Client: What does the starting design look like against its target, a DUF4326 domain-containing protein from a marine sediment metagenome?

Target: MIVVVNKKDYKGHLVGLGIDPVDIAFSKGHYYAEYIGRSNGGSLLQNNFIIGRDGTREVVIEKAGIFIEWRMESDPRFYNYMEALAAIHKHGAILLLICHCKPLACHGDKAKEILEAM

Starting minibinder: VKEIIEEIIAILTRIQQILSKIVQRHLRKIEKIDDEDDPEDEEYEERLARRAARGGGGDQYDSAYQSRIAAIAQILNKHISKLIDILEKLLAAA

Folding the sequences together gives this model.
């Protein structure tokens, strides 16, 4: 299962799934989280398109999805990174994609679709 | 037989603790990120420009490698947990 969740809400989401977020060291492989925002130096799955400058929210999300797909075709290191994230889901663990956007739609929704298709 | 199973569980638990430290370091980086940041507003554009000026983009491949290692460690943790569960059920049945 792949879940796009706001940074402020992700522990509450884990509790709702019956997973104790306090025991990070002993999650026992139940979940893995990956930050996909731009804060604190950014992330590999960050959205490089800016609402306003690059279009509306919907246009920016579409551009972000196209960019992720292009990177997967163009950069073997990025492809391998995406494959490692998809492996979490394939092995029956929960992959959390941590954003700042939810409940609003964001680029994480496109990343989830691509990872689910891998 | 019970004593051997208990020793195997202890070894697997120690391996899981080592792997969990790798995963914990990665997950704790996420905890340090500010909850209130909205990366898609105009103020975020200004922060992005300042980050680019500091040269933060050069670390992304090291981050990809560290994320891969942490993800693999967590997958191993999941499989070790399944194995420990099976062994504990064998102890209860013996």
């Amino acid at each position: 299962m792949i879940v796009v969740v706001n940074k402020k809400d992700y522990k509450g989401h884990l509790v709702g799934l019956g997973i104790d977020p306090v025991d990070i060291a002993f999650s026992k492989g139940h979940y893995y989280a990956e930050y996909i925002g731009r804060s604190n130096g950014g992330s590999l799955l960050q959205n490089n398109f800016i609402i306003g400058r690059d279009g509306t929210r919907e246009v920016v999300i579409e551009k972000a999805g196209i960019f992720i797909e292009w990177r997967m075709e163009s950069d073997p290191r990025f492809y391998n990174y995406m494959e490692a994230l998809a492996a979490i889901h394939k092995h029956g663990a929960i992959l959390l994609l941590i954003c700042h956007c939810k409940p609003l739609a964001c680029h994480g929704d496109k990343a989830k679709e691509i990872l689910e298709a891998m | 037989v019970k004593e051997i199973i208990e020793e195997i569980i202890a070894i697997l638990t120690r391996i899981q603790q080592i792997l969990s430290k790798i995963v914990q370091r990665h997950l704790r980086k996420i905890e340090k990120i500010d909850d209130e940041d909205d990366p898609e507003d105009e103020e975020y554009e200004e922060r992005l420009a300042r980050r680019a000026a500091r040269g933060g983009g050069g670390d992304q491949y090291d981050s990809a490698y560290q994320s891969r290692i942490a993800a693999i460690a967590q997958i191993l943790n999941k499989h070790i947990s399944k194995l420990i569960d099976i062994l504990e059920k064998l102890l209860a049945a013996a």

Consultant: Its first helix lies along the target's strand around Tyr32, its third crosses that residue and the target helix bearing Tyr81 and His91, and the stretch between meets target loops. Every structure and outcome here is a model's prediction, and real binding may differ.

Client: What happens with R51Q and Q74H?

Consultant: Binder Arg51 hydrogen-bonds to the target's Gly41 backbone and Gln46; binder Gln74 bonds to target Ser27 and the Tyr31 backbone. This design underperforms the start in silico. Gln51 only grazes the target, and His74 rests against it without those bonds. Losing polar anchors probably hurts, though either substitution could be responsible.

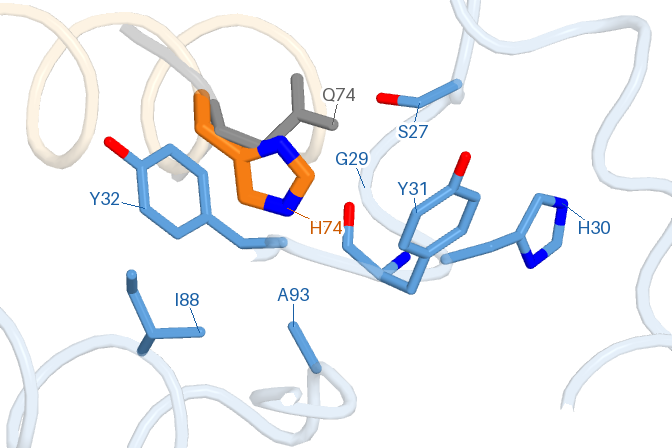
Q74H near target Ser27, Tyr31 and Tyr32, with the old side chain gray, the new one orange and target residues blue. In every panel, a dashed line is a polar contact in that particular model; only those that persist from model to model count as bonds in the text.

Client: And I30V, D34Y, Q60L and K78I?

Consultant: Ile30 lies against target Lys7, Ala33, Glu34 and Ile98, while Asp34 brushes Lys7 and His100. Gln60 meets target Leu44, and Lys78 the area around His91. In silico, the design is level with the start. The smaller Val30 retains only Ala33, Tyr34 finds target Asn40, Leu60 moves to Gly42 and Ser43, and Ile78 stays put. Gains may offset losses.

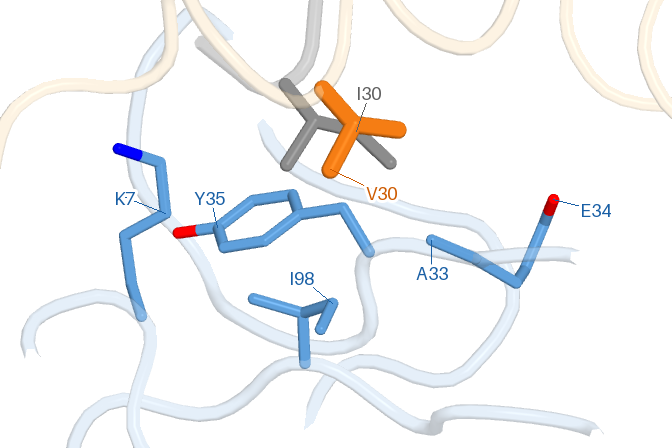
I30V beside target Lys7, Ala33, Glu34 and Ile98.

Client: How about D34M with E42D?

Consultant: Binder Asp34, in the first helix, makes only glancing contact, and Glu42, in a loop, has no stable partner. The pair outperforms the start in silico and becomes the running best. Met34 nestles against target Lys7, Tyr10, Tyr35 and Ile98, with a backbone hydrogen bond to Lys7. A flexible hydrophobic chain plausibly suits this largely nonpolar patch better than a short acid. Asp42 stays unengaged, although the two are not tested separately.

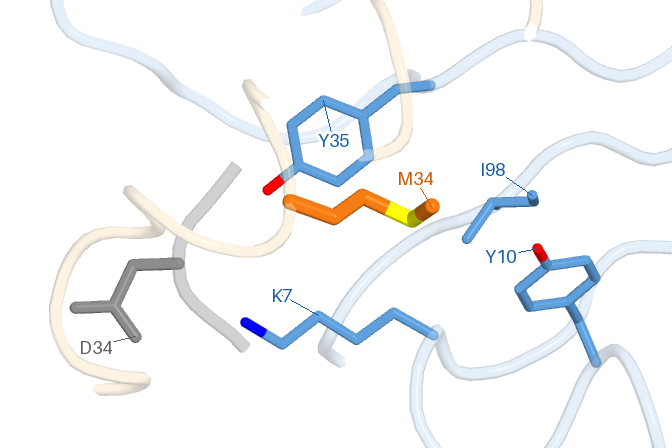
D34M among target Lys7, Tyr10, Tyr35 and Ile98, with the old binder laid onto the new pose.

Client: What do S20T and A71S do?

Consultant: Ser20 skims target Ser27, and Ala71, in the third helix, fits against target Tyr32, Ala84 and Ile88. In silico, this design underperforms the running best. Thr20 holds no contact, and Ser71 loses Tyr32. A hydroxyl may be unwelcome in that hydrophobic spot, though Thr20 could contribute.

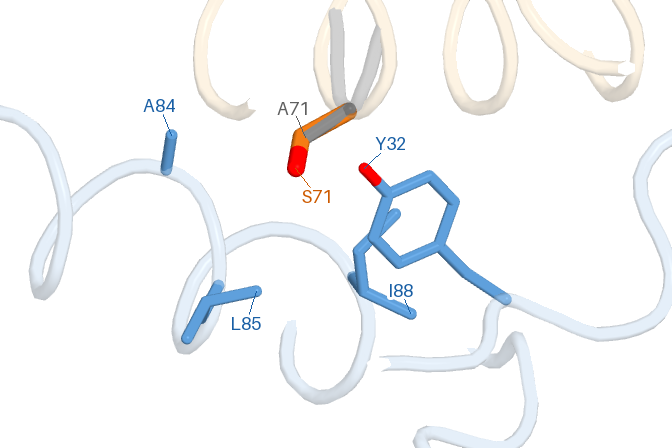
A71S beside target Tyr32, Ala84 and Ile88.

Client: Suppose Q74H is paired with S63A?

Consultant: Gln74 lies against target Gly29 and Tyr32 and bonds to the Tyr31 backbone; Ser63 hardly reaches target Leu44. The design underperforms by a wide margin in silico. No reliable placement emerges, so contacts cannot explain it. Both designs with His74 fall behind, which suggests that a rigid ring replaces glutamine's amide poorly, but neither isolates it.

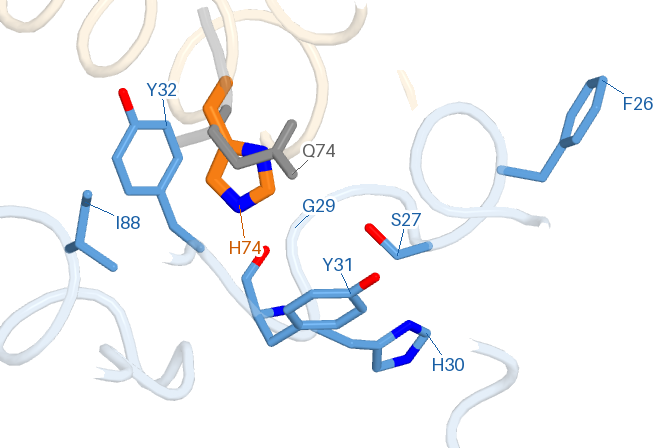
Q74H with target Gly29, Tyr31 and Tyr32.

Client: What about E43T and I75V?

Consultant: Binder Glu43 has no lasting contact, while Ile75 sits against Ala87, Ile88 and His91 on the target helix. Together the substitutions underperform badly in silico. The binder shifts position, and neither new residue holds the target. Trimming Ile75 might loosen the fit, but the contacts do not reveal what causes the shift.

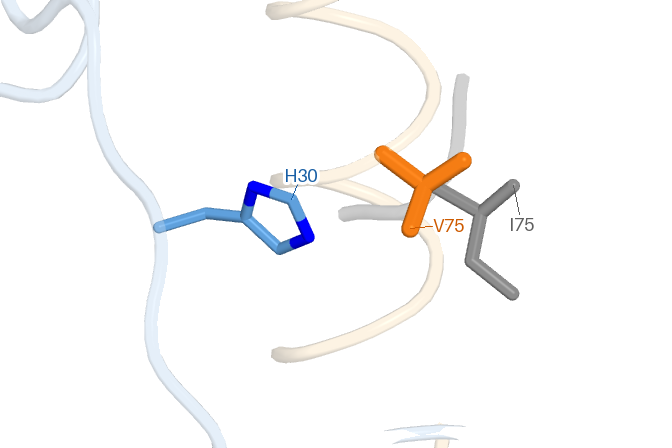
I75V and target His30, with the old binder laid onto the new pose.

Client: How do S63T, S67Y, R68V and N77Y fare?

Consultant: All lie in the third helix. Ser67 touches target Tyr81 and makes a backbone hydrogen bond to Tyr32, Arg68 rests on target Asn80 and Ala84, and Ser63 and Asn77 are peripheral. This design heavily underperforms in silico, with no trustworthy pose. Tyrosine may crowd position 67, and valine is short and less suited to helices, but the cause is unresolved.

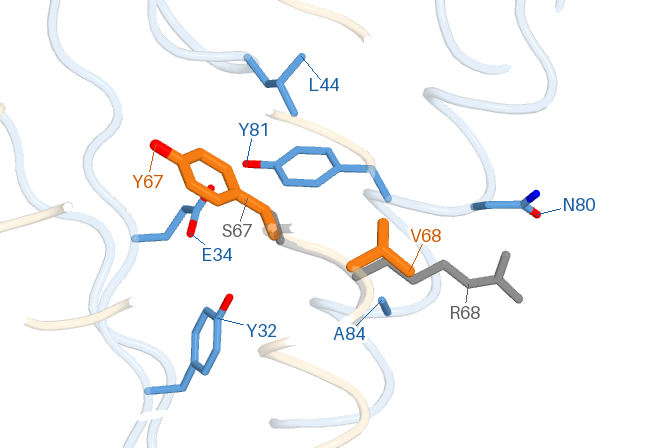
S67Y and R68V near target Tyr32, Asn80, Tyr81 and Ala84.

Client: And D42V with S63E?

Consultant: Binder Asp42 has no regular partner, and Ser63 just brushes target Leu44. The design matches the running best in silico and is not kept. Val42 remains free and Glu63 still only brushes Leu44, so both positions seem to have some latitude.

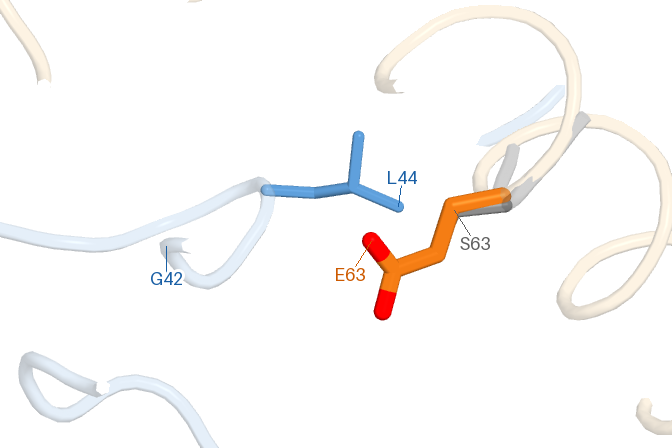
S63E near target Gly42 and Leu44.

Client: What comes of D38E, E40H and A52L?

Consultant: None of these residues, in the binder's loop and second helix, steadily touches the target in the running best. The in silico result is essentially unchanged. Leu52 reaches target Gly42 and Gln46, while the other two stay free. Added contact with this polar loop apparently brings little.

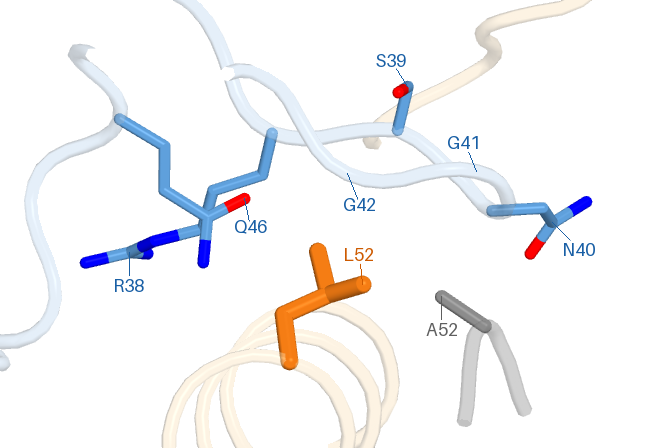
A52L near target Gly42 and Gln46, with the old binder laid onto the new pose.

Client: Where do I33M, G57E and H79E lead?

Consultant: Ile33 leans on target Tyr35, Gly57 has no stable contact, and His79 hydrogen-bonds to target His91. This combination outperforms the running best in silico and takes its place. Met33 keeps Tyr35 and extends to target Ser39 and Ser43. Glu79 both bonds to and lies against His91, and binder Lys82 gains a bond to that residue's backbone. Methionine's reach may help, and Glu57, though unengaged, may steady its helix better than glycine. The credit cannot be divided.

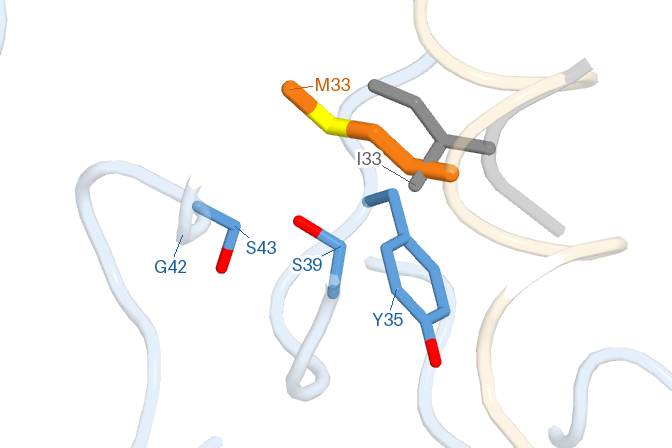
I33M beside target Tyr35, Ser39 and Ser43.

Client: What if L27A, A52L, I75V and A94L come together?

Consultant: Leu27 contacts target Ile24 and Ala33, and Ile75 still meets target Ala87, Ile88 and His91. Ala52 and Ala94 have no steady partners. In silico, the design outperforms the running best, so all four carry forward. Ala27 now meets target Ala25, Val75 keeps isoleucine's partners, and neither new leucine engages. Smaller side chains may let the helices settle, though the contacts give no clear explanation. Valine evidently can fit at 75, so the earlier setback seems to depend on context.

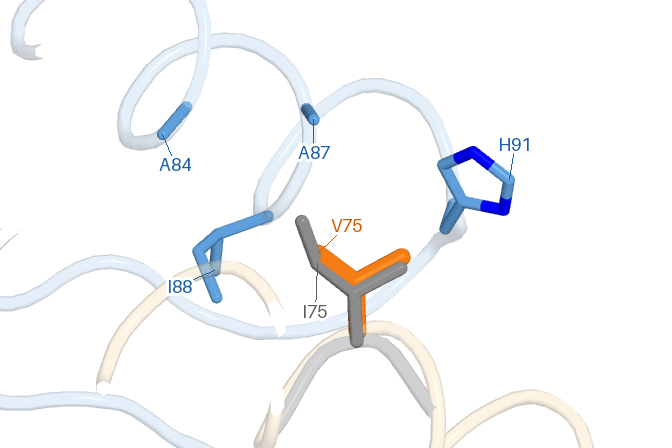
I75V against target Ala87, Ile88 and His91.

Client: What about R54N, G55S and G56S?

Consultant: These residues span the turn between the binder's second and third helices, without firm target contact. The design neither gains nor loses in silico. The replacements also stay clear of the target, which probably explains the tolerance.

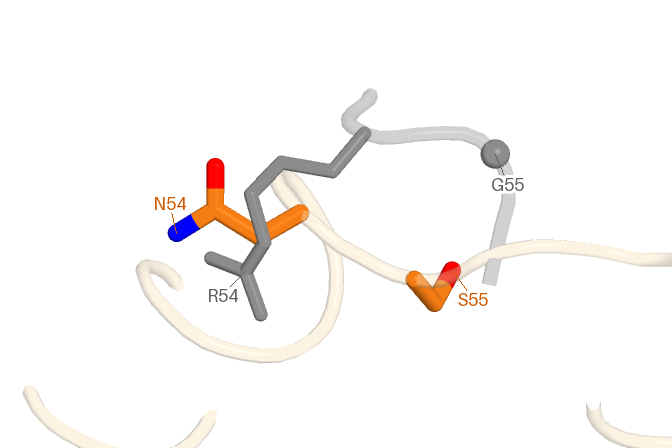
G55S and R54N, with the old binder laid onto the new pose and no target residue near enough to draw.

Client: And K29R with E43T?

Consultant: Neither Lys29 nor Glu43 of the binder holds the target. In silico this is a tie, and the running best stays. Arg29 and Thr43 are equally unengaged. Both substitutions from the earlier shifted design therefore appear tolerable in other settings.

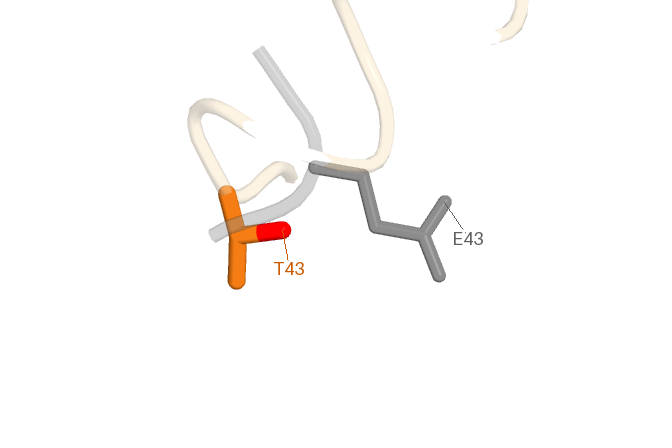
E43T, with the old binder laid onto the new pose and no target residue within drawing range.

Client: How does A64S with N77W do?

Consultant: Ala64 sits against target Leu44, and Asn77 grazes target Lys28 and Gly29. The design underperforms sharply in silico. Ser64 keeps Leu44 and bonds to the target's Arg77 backbone, while Trp77 presses on Lys28 and Gly29. Nearby, binder Gln74 loses its bond to target Ser27, and binder Lys78 its bond to target His30. The bulky ring may disturb that network, or serine may suit Leu44 poorly; new contacts alone guarantee nothing.

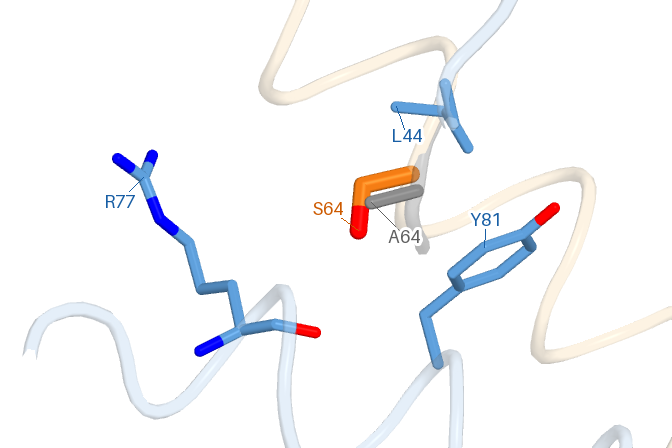
A64S beside target Leu44, Arg77 and Tyr81.

Client: What follows from Q24V, S67G and E79K?

Consultant: Gln24 touches target Ala25, Ser67 meets target Tyr32 and Tyr81, and Glu79 bonds to target His91. In silico, the design underperforms by a long way. Val24 and Lys79 keep their partners, but Gly67 loses Tyr81, and backbone hydrogen bonds vanish between binder His26 and target Ala33, and binder Ala71 and target Tyr32. Glycine may loosen the helix, though the charge reversal at 79 could also matter.

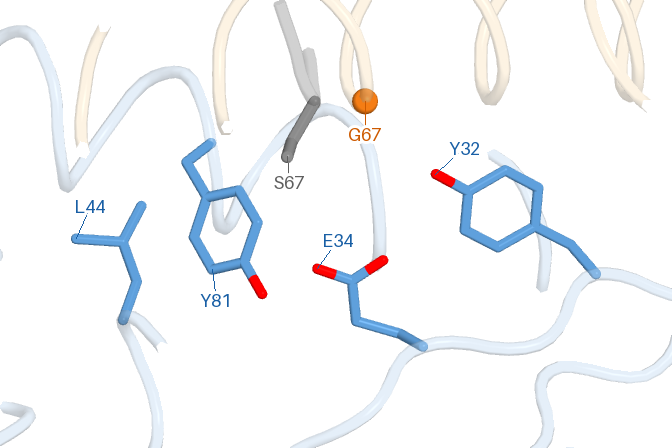
S67G near target Tyr32 and Tyr81.

Client: And M34E, R51N, A64V and A70V?

Consultant: Met34 occupies the target patch around Tyr10 and Ile98, Arg51 bonds to the target's Gly41 backbone, and Ala64 and Ala70 lie against target Leu44 and Tyr32, respectively. The set underperforms severely in silico, and the model cannot place the binder with confidence. Charge on a hydrophobic patch, a shortened anchor and crowding by valines are all plausible causes.

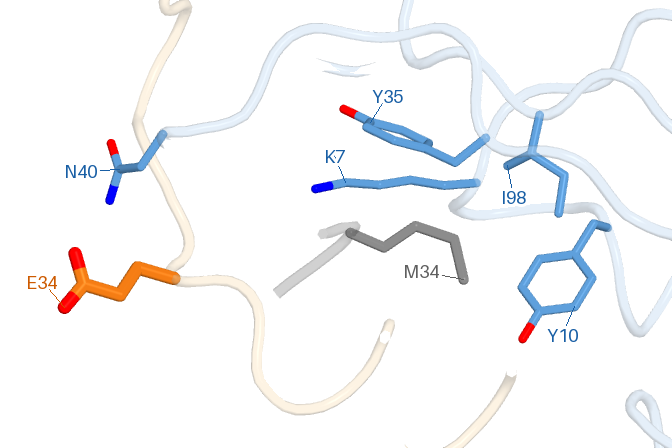
M34E near target Lys7, Tyr10, Tyr35 and Ile98, with the variant laid onto the earlier design's pose.

Client: What do I11E and G55S change?

Consultant: Binder Ile11 and Gly55 make no sustained target contact. The design holds even with the running best in silico and is not adopted. Glu11 and Ser55 likewise stay off the interface, probably leaving little to alter.

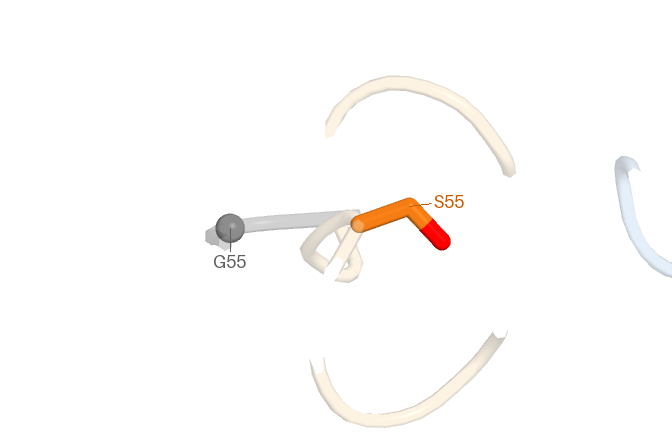
G55S, with the old binder laid onto the new pose and no target residue close enough to show.

Client: Which design is best overall?

Consultant: The one carrying L27A, I33M, D34M, E42D, A52L, G57E, I75V, H79E and A94L. It far outperforms the start in silico, with a confidently predicted interface.

Its sequence: VKEIIEEIIAILTRIQQILSKIVQRHARKIEKMMDEDDPEDDEYEERLARRLARGGEGDQYDSAYQSRIAAIAQVLNKEISKLIDILEKLLAAL

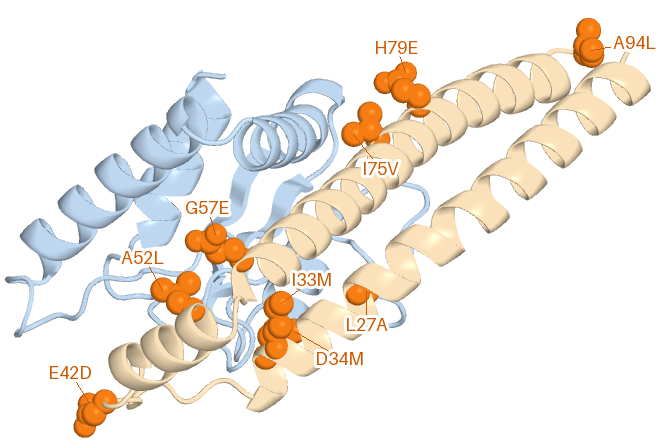
The final complex, with the target pale blue, the binder pale orange and side chains that differ from the start as orange spheres.

Client: So what does this target want from a binder?

Consultant: The predictions favor two helices flanking the target's Tyr32. On the first, they favor flexible hydrophobic side chains: Met34 against target Tyr10, Tyr35 and Ile98, and Met33 reaching the adjoining loop, with binder His26 bonding to target Tyr32 and Glu34. On the third, they favor small residues at 64, 67, 70 and 71, a branched hydrophobic one at 75, and polar partners in Gln74 for the target's Ser27 and Tyr31 and Glu79 for its His91. Between the helices, Arg51 reaches the target's Gly41 backbone.

Since substitutions come in groups, the warnings are tentative. The predictions discourage serine at 64 or 71, glycine or tyrosine at 67, histidine at 74, large aromatics at 77, a shorter residue at 51 and an acid at 34. Unengaged positions such as 42 and 54 to 56 appear much more forgiving.